The target is a DUF2218 domain-containing protein from Actinomycetes.

Target sequence: MDTSVQVEARVTGAAAERAVEAFLEPLTHDPAADGAGGVRVHHWGGFTVESAPAADGDGWRLVLASAGEDGFDSVEGAADSLVDALRATPGEVRLSWRALPATRVTDADPDAL

Starting nanobody, numbered sequentially along the chain: QVQLAESGGGLVQAGGSLRLSCAASGRTFSTYSMGWFRQAPGKERDFVAGIYRTPPINYYADSVKGRFTITRDNYKNTLYLQMDSLKPEDTAVYYCKGLDTEGGRDNRYRVWGQGTLVTVSS

Here is the predicted structure of the unmutated complex.
Amino acid sequence: MDTSVQVEARVTGAAAERAVEAFLEPLTHDPAADGAGGVRVHHWGGFTVESAPAADGDGWRLVLASAGEDGFDSVEGAADSLVDALRATPGEVRLSWRALPATRVTDADPDAL
Amino acid sequence: QVQLAESGGGLVQAGGSLRLSCAASGRTFSTYSMGWFRQAPGKERDFVAGIYRTPPINYYADSVKGRFTITRDNYKNTLYLQMDSLKPEDTAVYYCKGLDTEGGRDNRYRVWGQGTLVTVSS
């Protein structure tokens, strides 16, 4: 499988949108990879971020993913950057994490590298 | 600086168990994210399992989830990989990796062990 690490972040609180936008701002938006439901895809070095407003209207959902030998390192770097953006944002922000399977449930072919 | 040394590899029959250890020496590794990787002959090195500092979770490759367990003993400065229900496909050299992100540096400081061979016979 191509993806080696995949984690979900949930960002909630009154300042969640500002914190998420601050995190995404320095990343490279890939509008061709965007999806339904407000899903946006960004890239930074060797990782991708899928972001969307949470379906229940409470905060944001982000998926941090990377592949190969670098996946372990890249996802930690992305996670640190998200934490830094949250710390730098005035207002109430809460963050929680969940591990996702490394095998992506995506539109892409499972055999794709 | 930190040095890593793996031990516990060996020859085992399919269905068996092994416990790998990764001893860290030098400064504290409590600020490190730690992981196990493996490399079978002629293949690229694959991620097996990790304990992240950020996010604070354990993570497993799909192929080992439910069979392998990663743990860390900060007092002993040692990372462990308990490997149960071993398969011939698990045959590889297993490497321990540390990633230090303390100090806010853009580049992560990385350290690898020298590896320990695990051979699973059918």

Nothing here is measured in a lab: every structure and every effect is a computer prediction.

## Mutant 1: Y52I

The binder's Tyr52, in CDR2, rests against the target's Val5, Phe72 and Glu76 and hydrogen-bonds to the Phe72 backbone. Y52I is predicted to be very harmful and is dropped. The model finds no reliable binding mode, perhaps because a short, branched side chain cannot fill the space of an aromatic ring.

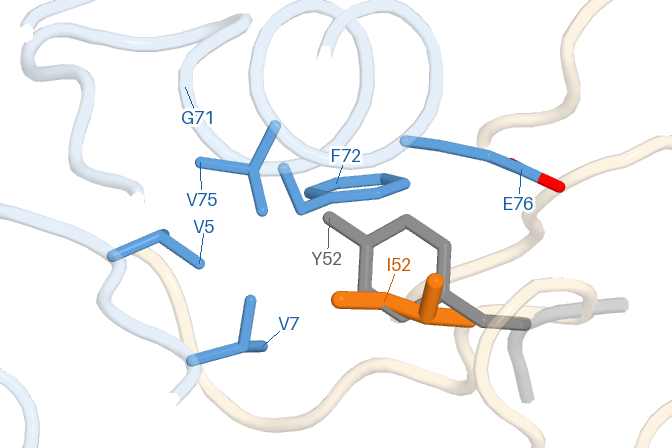
Y52I near the target's Val5, Phe72 and Glu76, with the old side chain gray, the new one orange and target residues blue. Each close-up shows one of several predicted models, with close polar atoms joined by dashes; only those that persist from model to model count as bonds in the text.

## Mutant 2: R105P

R105P replaces a CDR3 arginine that has no lasting contact with the target. Predicted affinity hardly moves, and the mutation is not kept. Proline makes no steady contact either.

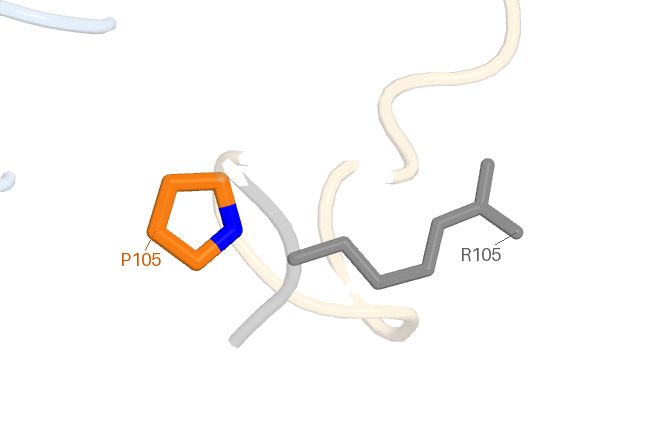
R105P, with no target residue near enough to draw.

## Mutant 3: P55E and P56T

In CDR2, Pro55 lies against the target's Val7, Ala79 and Trp97, and Pro56 also meets Trp97. With P55E and P56T, predicted affinity falls sharply, and both are discarded. The complex becomes uncertain. Polar side chains probably suit this hydrophobic patch poorly, and the loop may lose its shape, but the two mutations cannot be separated.

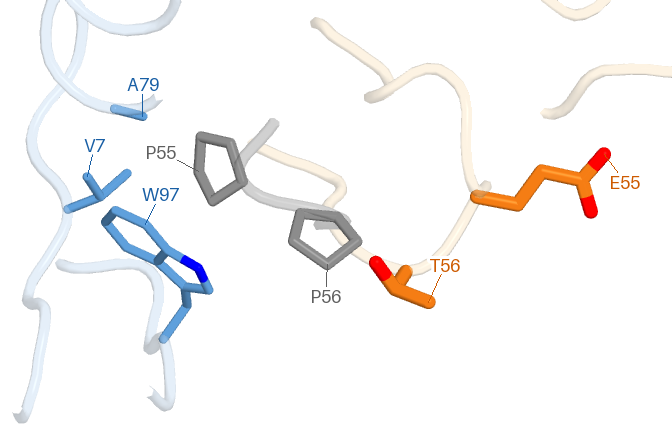
P55E and P56T laid onto the earlier pose, beside the target's Val7, Ala79 and Trp97.

## Mutant 4: T101V

Thr101 in CDR3 only grazes the target's Glu76 and Asp80. T101V is predicted to be harmless but is not adopted. Valine, similar in shape, grazes the same pair, so the hydroxyl seems to add little here.

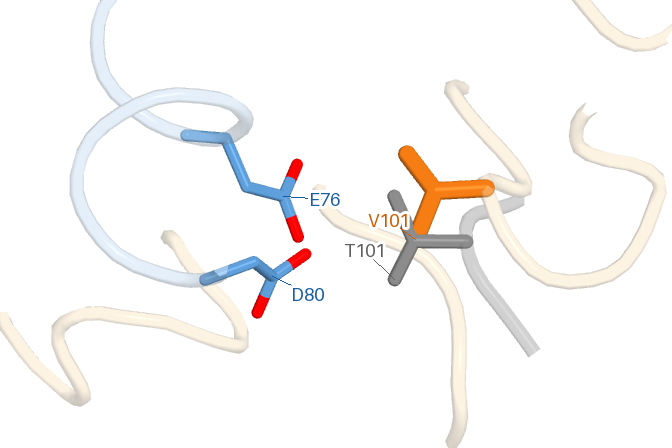
T101V beside the target's Glu76 and Asp80.

## Mutant 5: K97A

K97A removes a CDR3 lysine that forms a salt bridge with the target's Asp73. The predicted effect is neutral, and lysine stays. Alanine makes no steady contact, but the binder's Arg105 now pairs with the target's Asp80, which may offset the loss.

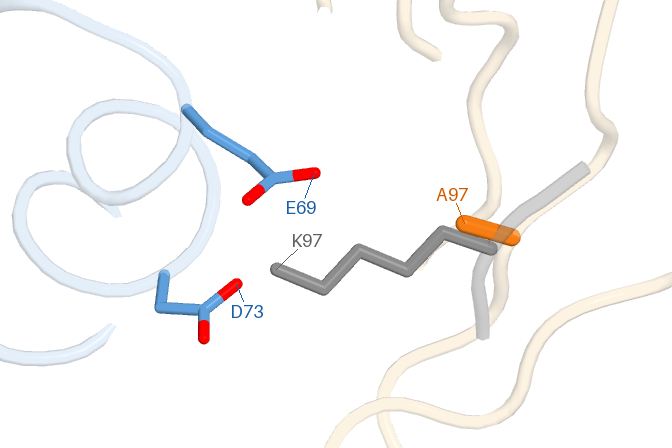
K97A with the target's Glu69 and Asp73.

## Mutant 6: G50L

Gly50 in CDR2 just brushes the target's Phe72. G50L ranks about the same and is set aside. Leucine reaches Phe72, but the binder shifts and its Ser33 and Tyr52 lose their packing against that ring, so the added bulk seems only to trade contacts.

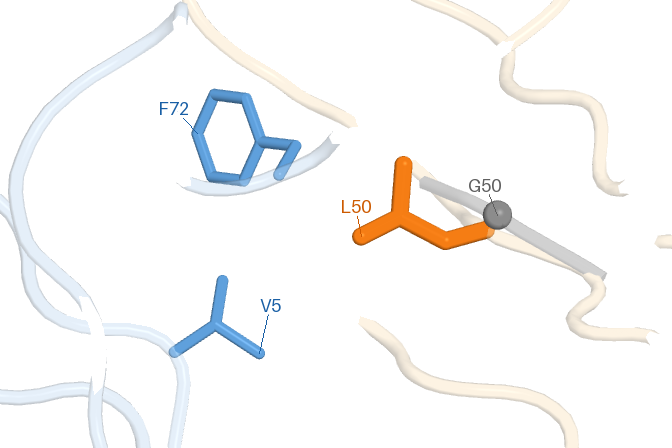
G50L near the target's Val5 and Phe72.

## Mutant 7: G50S and L99I

G50S changes the same glycine beside the target's Phe72, while L99I alters a CDR3 leucine lying against the target's Asp73 and Glu76. This mutant is predicted to bind worse and is dropped. Both new residues contact Phe72, but the binder loses hydrogen bonds from Tyr52 to the Phe72 backbone and from Thr54 to the target's Asp80. Crowding around Phe72 may unsettle CDR2, though neither mutation can be singled out.

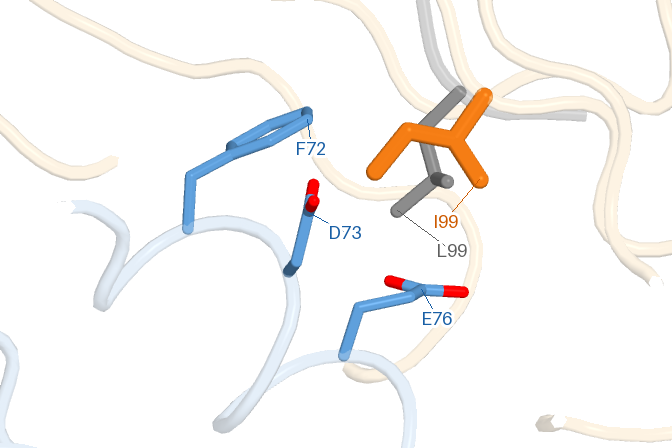
L99I with the target's Phe72, Asp73 and Glu76.

## Mutant 8: Y59R

Tyr59 in CDR2 lies across the target's Val5, Gln6, Val7, Ala99 and Leu100, and hydrogen-bonds to the backbone of Gln6, Leu100 and Ala102. Y59R ranks far worse and is rejected. No convincing complex emerges, probably because a flexible, charged chain cannot reproduce tyrosine's fit against these strands and the adjoining loop.

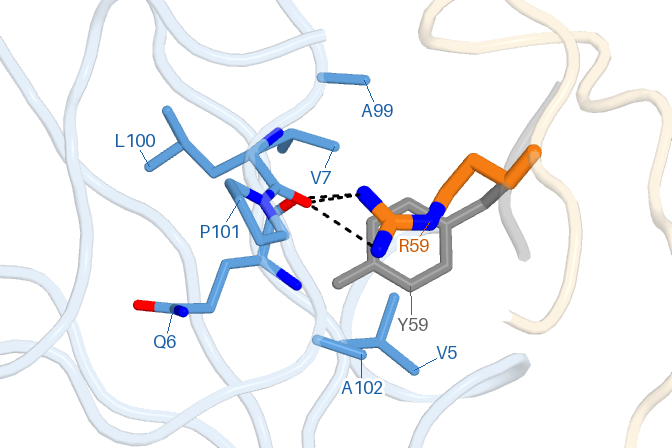
Y59R among the target's Val5 to Val7 and Ala99 to Ala102.

## Mutant 9: S33I and Y59H

S33I replaces a CDR1 serine that touches the target's Phe72 and hydrogen-bonds to its Glu76, while Y59H puts a smaller ring in place of the tyrosine on the strands. The predicted effect is strongly negative, so neither is kept. The binder has no dependable placement. Isoleucine lacks serine's hydroxyl and histidine lacks tyrosine's reach, so either could be responsible.

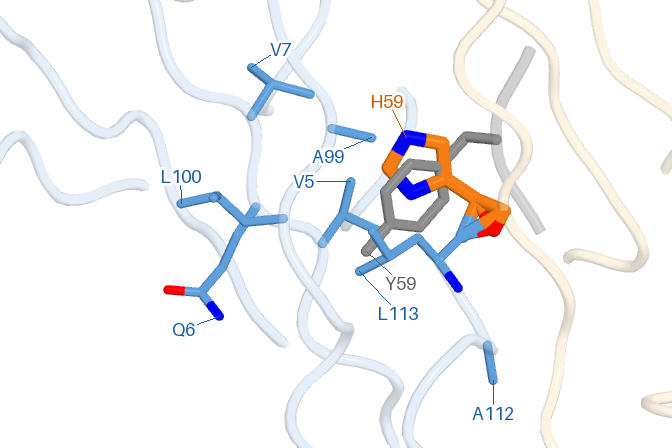
Y59H near the target's Val5, Gln6, Val7, Ala99 and Leu100.

## Mutant 10: Y59F

Y59F removes only the hydroxyl from the tyrosine that bonds to the target's backbone. Predicted affinity falls steeply, and tyrosine stays. Again the model cannot settle on a complex. A ring alone seems insufficient, which suggests that the hydroxyl anchors the binder through hydrogen bonding.

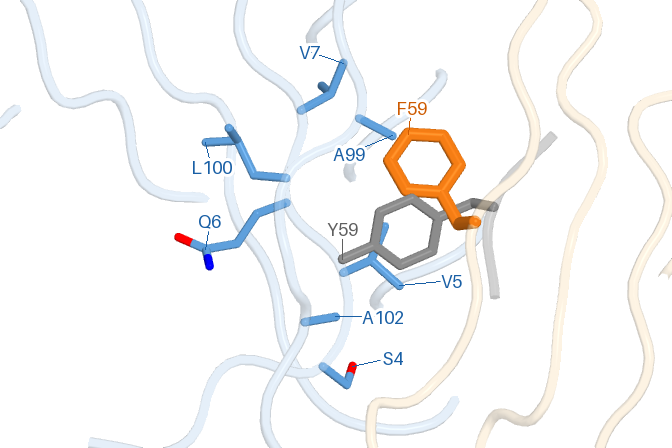
Y59F beside the target's Val5, Gln6, Val7, Leu100 and Ala102.

## Mutant 11: G35L and I57L

Gly35 in CDR1 lightly touches the target's Phe72, and Ile57 in CDR2 sits against its Val7 and Ala99. Together, G35L and I57L are predicted to be very harmful and are discarded. With no trustworthy complex, the cause is open: leucine may be too bulky at 35 or the wrong shape at 57.

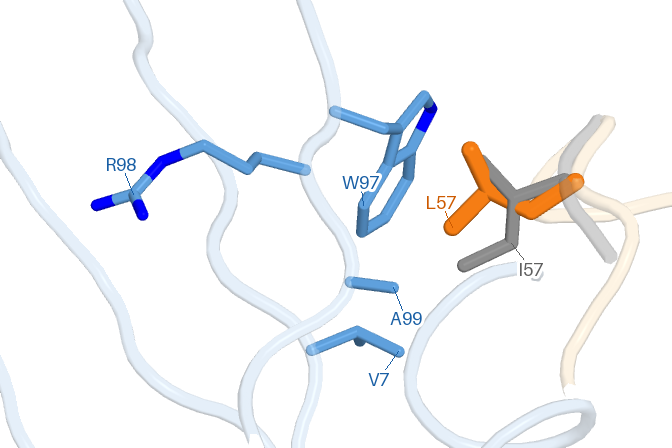
I57L with the target's Val7, Trp97, Arg98 and Ala99.

## Mutant 12: Y52F

Y52F takes the hydroxyl off the binder's Tyr52, which contacts the target's Val5, Phe72 and Glu76 and bonds to the Phe72 backbone. The mutant is predicted to bind far better and becomes the best design so far.

Phenylalanine gives up the hydrogen bond, keeps the packing and adds the target's Val75. The binder's Thr54 gains a backbone hydrogen bond to the target's Glu76, and framework residues Phe37 and Trp112 meet the target's Glu69, while a few other contacts lapse. Taken with Y52I, this suggests a hydrophobic pocket that needs a ring, which seats better without a hydroxyl.

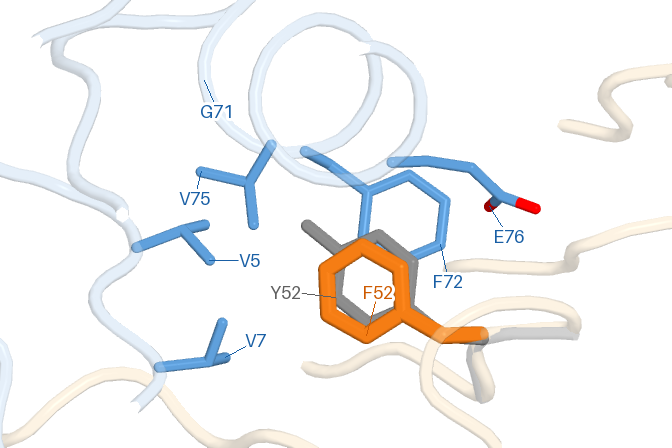
Y52F among the target's Val5, Phe72, Val75 and Glu76.

## Mutant 13: P55I

In the design carrying Y52F, the binder's Pro55 touches the target's Val7 and Trp97. P55I is predicted to be helpful and is carried forward. Isoleucine lies against Trp97 and the target's Ala79, and the binder's Arg53 gains a salt bridge to the target's Asp80. A larger nonpolar side chain probably fills the space between helix and strand better, and removing proline may let the loop adjust.

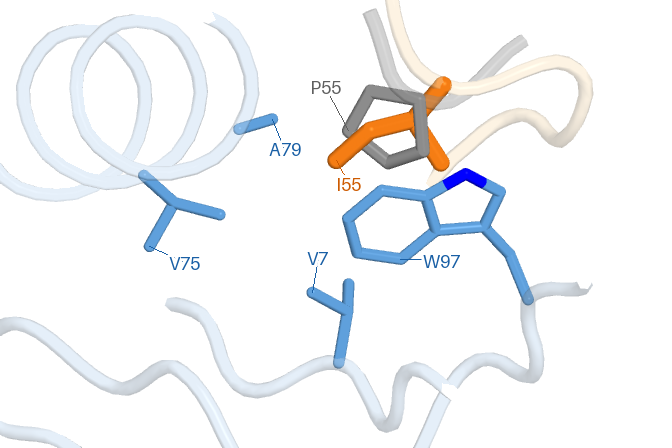
P55I with the target's Val7, Val75, Ala79 and Trp97.

## Mutant 14: M34D and R53H

M34D changes a CDR1 methionine that scarcely reaches the target's Phe72. R53H changes the CDR2 arginine that pairs with the target's Asp80 and makes a backbone hydrogen bond to its Glu76. The mutant ranks worse than the best design so far and is dropped.

Asp34 remains marginal and His53 keeps the backbone bond, but Asp80 loses its salt bridges to both position 53 and the binder's Arg108. Less positive charge facing an acidic helix could explain this, as could an aspartate at a position usually buried in the nanobody's core.

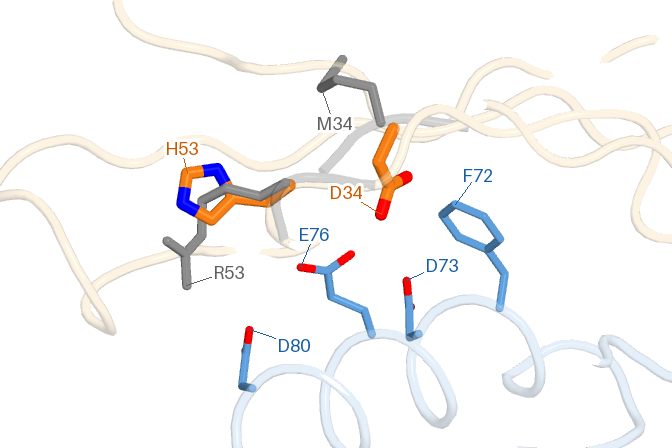
R53H and M34D with the target's Phe72, Asp73, Glu76 and Asp80.

## Mutant 15: I55P and R108F

I55P restores proline where isoleucine meets the target's Ala79 and Trp97, and R108F removes a CDR3 salt bridge to its Asp80. Predicted affinity falls a long way, and the pair is rejected. Proline touches Val7 and Trp97 but misses Ala79, Phe108 finds no steady partner, and the binder's Thr54 loses a hydrogen bond to the target's Glu76. Undoing P55I plausibly contributes, though this mutant alone cannot divide the blame.

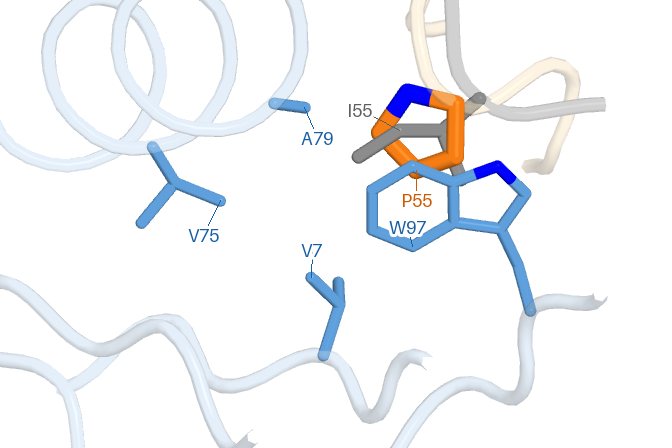
I55P near the target's Val7, Val75, Ala79 and Trp97.

## Mutant 16: R108F

R108F now comes alone, replacing the arginine paired with the target's Asp80. It is predicted to be harmless but is not kept. Phenylalanine settles against the target's Gly77, and the binder's Leu99 gains contact with Glu76 on the same helix. The salt bridge seems dispensable with Ile55 present, so the previous loss probably stems from I55P, alone or in combination.

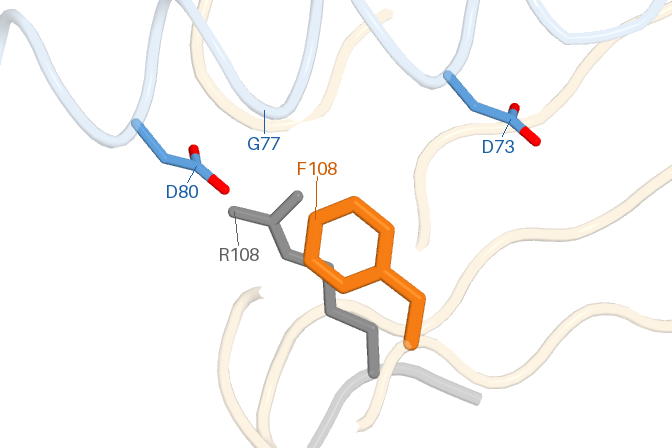
R108F beside the target's Asp73, Gly77 and Asp80.

## Mutant 17: R105P and R108F

R105P replaces the CDR3 arginine with no lasting target contact, and R108F again removes the salt bridge to the target's Asp80. The predicted effect is positive, and both are kept.

Pro105 makes no steady contact and Phe108 only skims the target's Asp73 and Gly77, although the binder's Ser33 regains its hydrogen bond to the target's Glu76. Each mutation was neutral alone, R105P in the starting design, and their own contacts do not explain the gain. Proline may stiffen CDR3 in a shape that suits this combination.

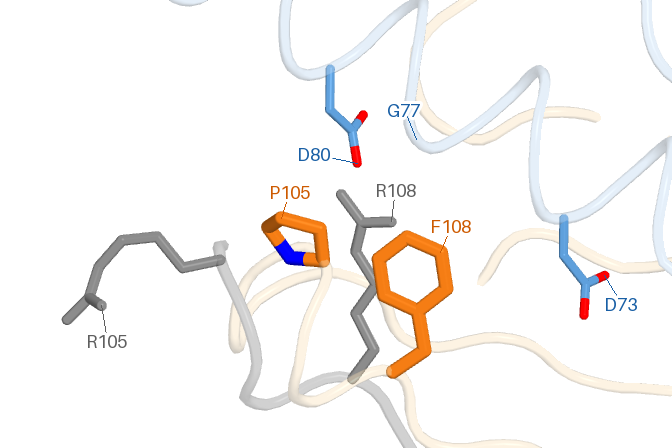
R108F and R105P with the target's Asp73, Gly77 and Asp80.

## What the target wants

The best design overall carries Y52F, P55I, R105P and R108F. It has a confidently modelled interface and is predicted to bind far better than the start.

Final sequence: QVQLAESGGGLVQAGGSLRLSCAASGRTFSTYSMGWFRQAPGKERDFVAGIFRTIPINYYADSVKGRFTITRDNYKNTLYLQMDSLKPEDTAVYYCKGLDTEGGPDNFYRVWGQGTLVTVSS

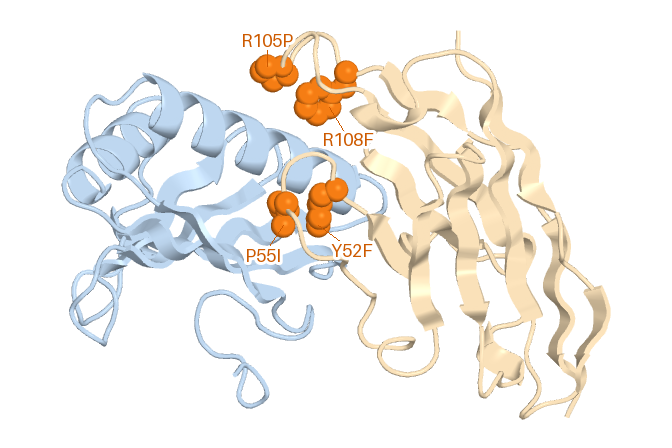
The final complex, with the target pale blue, the binder pale orange and the side chains that differ from the start as orange spheres.

The predictions favor an interface carried by CDR2. Binder position 59 needs tyrosine, hydroxyl included, against the target's strands and the backbone of Gln6, Leu100 and Ala102. Position 52 does best with phenylalanine against the target's Phe72 and Val75, and position 55 with nonpolar isoleucine against its Ala79 and Trp97. The binder's Pro56 and Ile57 complete this hydrophobic patch, though neither was changed alone.

Along the target's acidic helix, the final design uses hydrogen bonds from Ser33 and Thr54 and salt bridges from Arg53, Lys97 and Arg110. Some of the binder's charges are expendable: Lys97 or Arg108 can go without a predicted cost, and Pro105 with Phe108 is favored as a pair.

The predictions argue against replacing the binder's Tyr59, losing the ring at 52 or making 55 and 56 polar together. Extra bulk aimed at the target's Phe72 brings no predicted gain.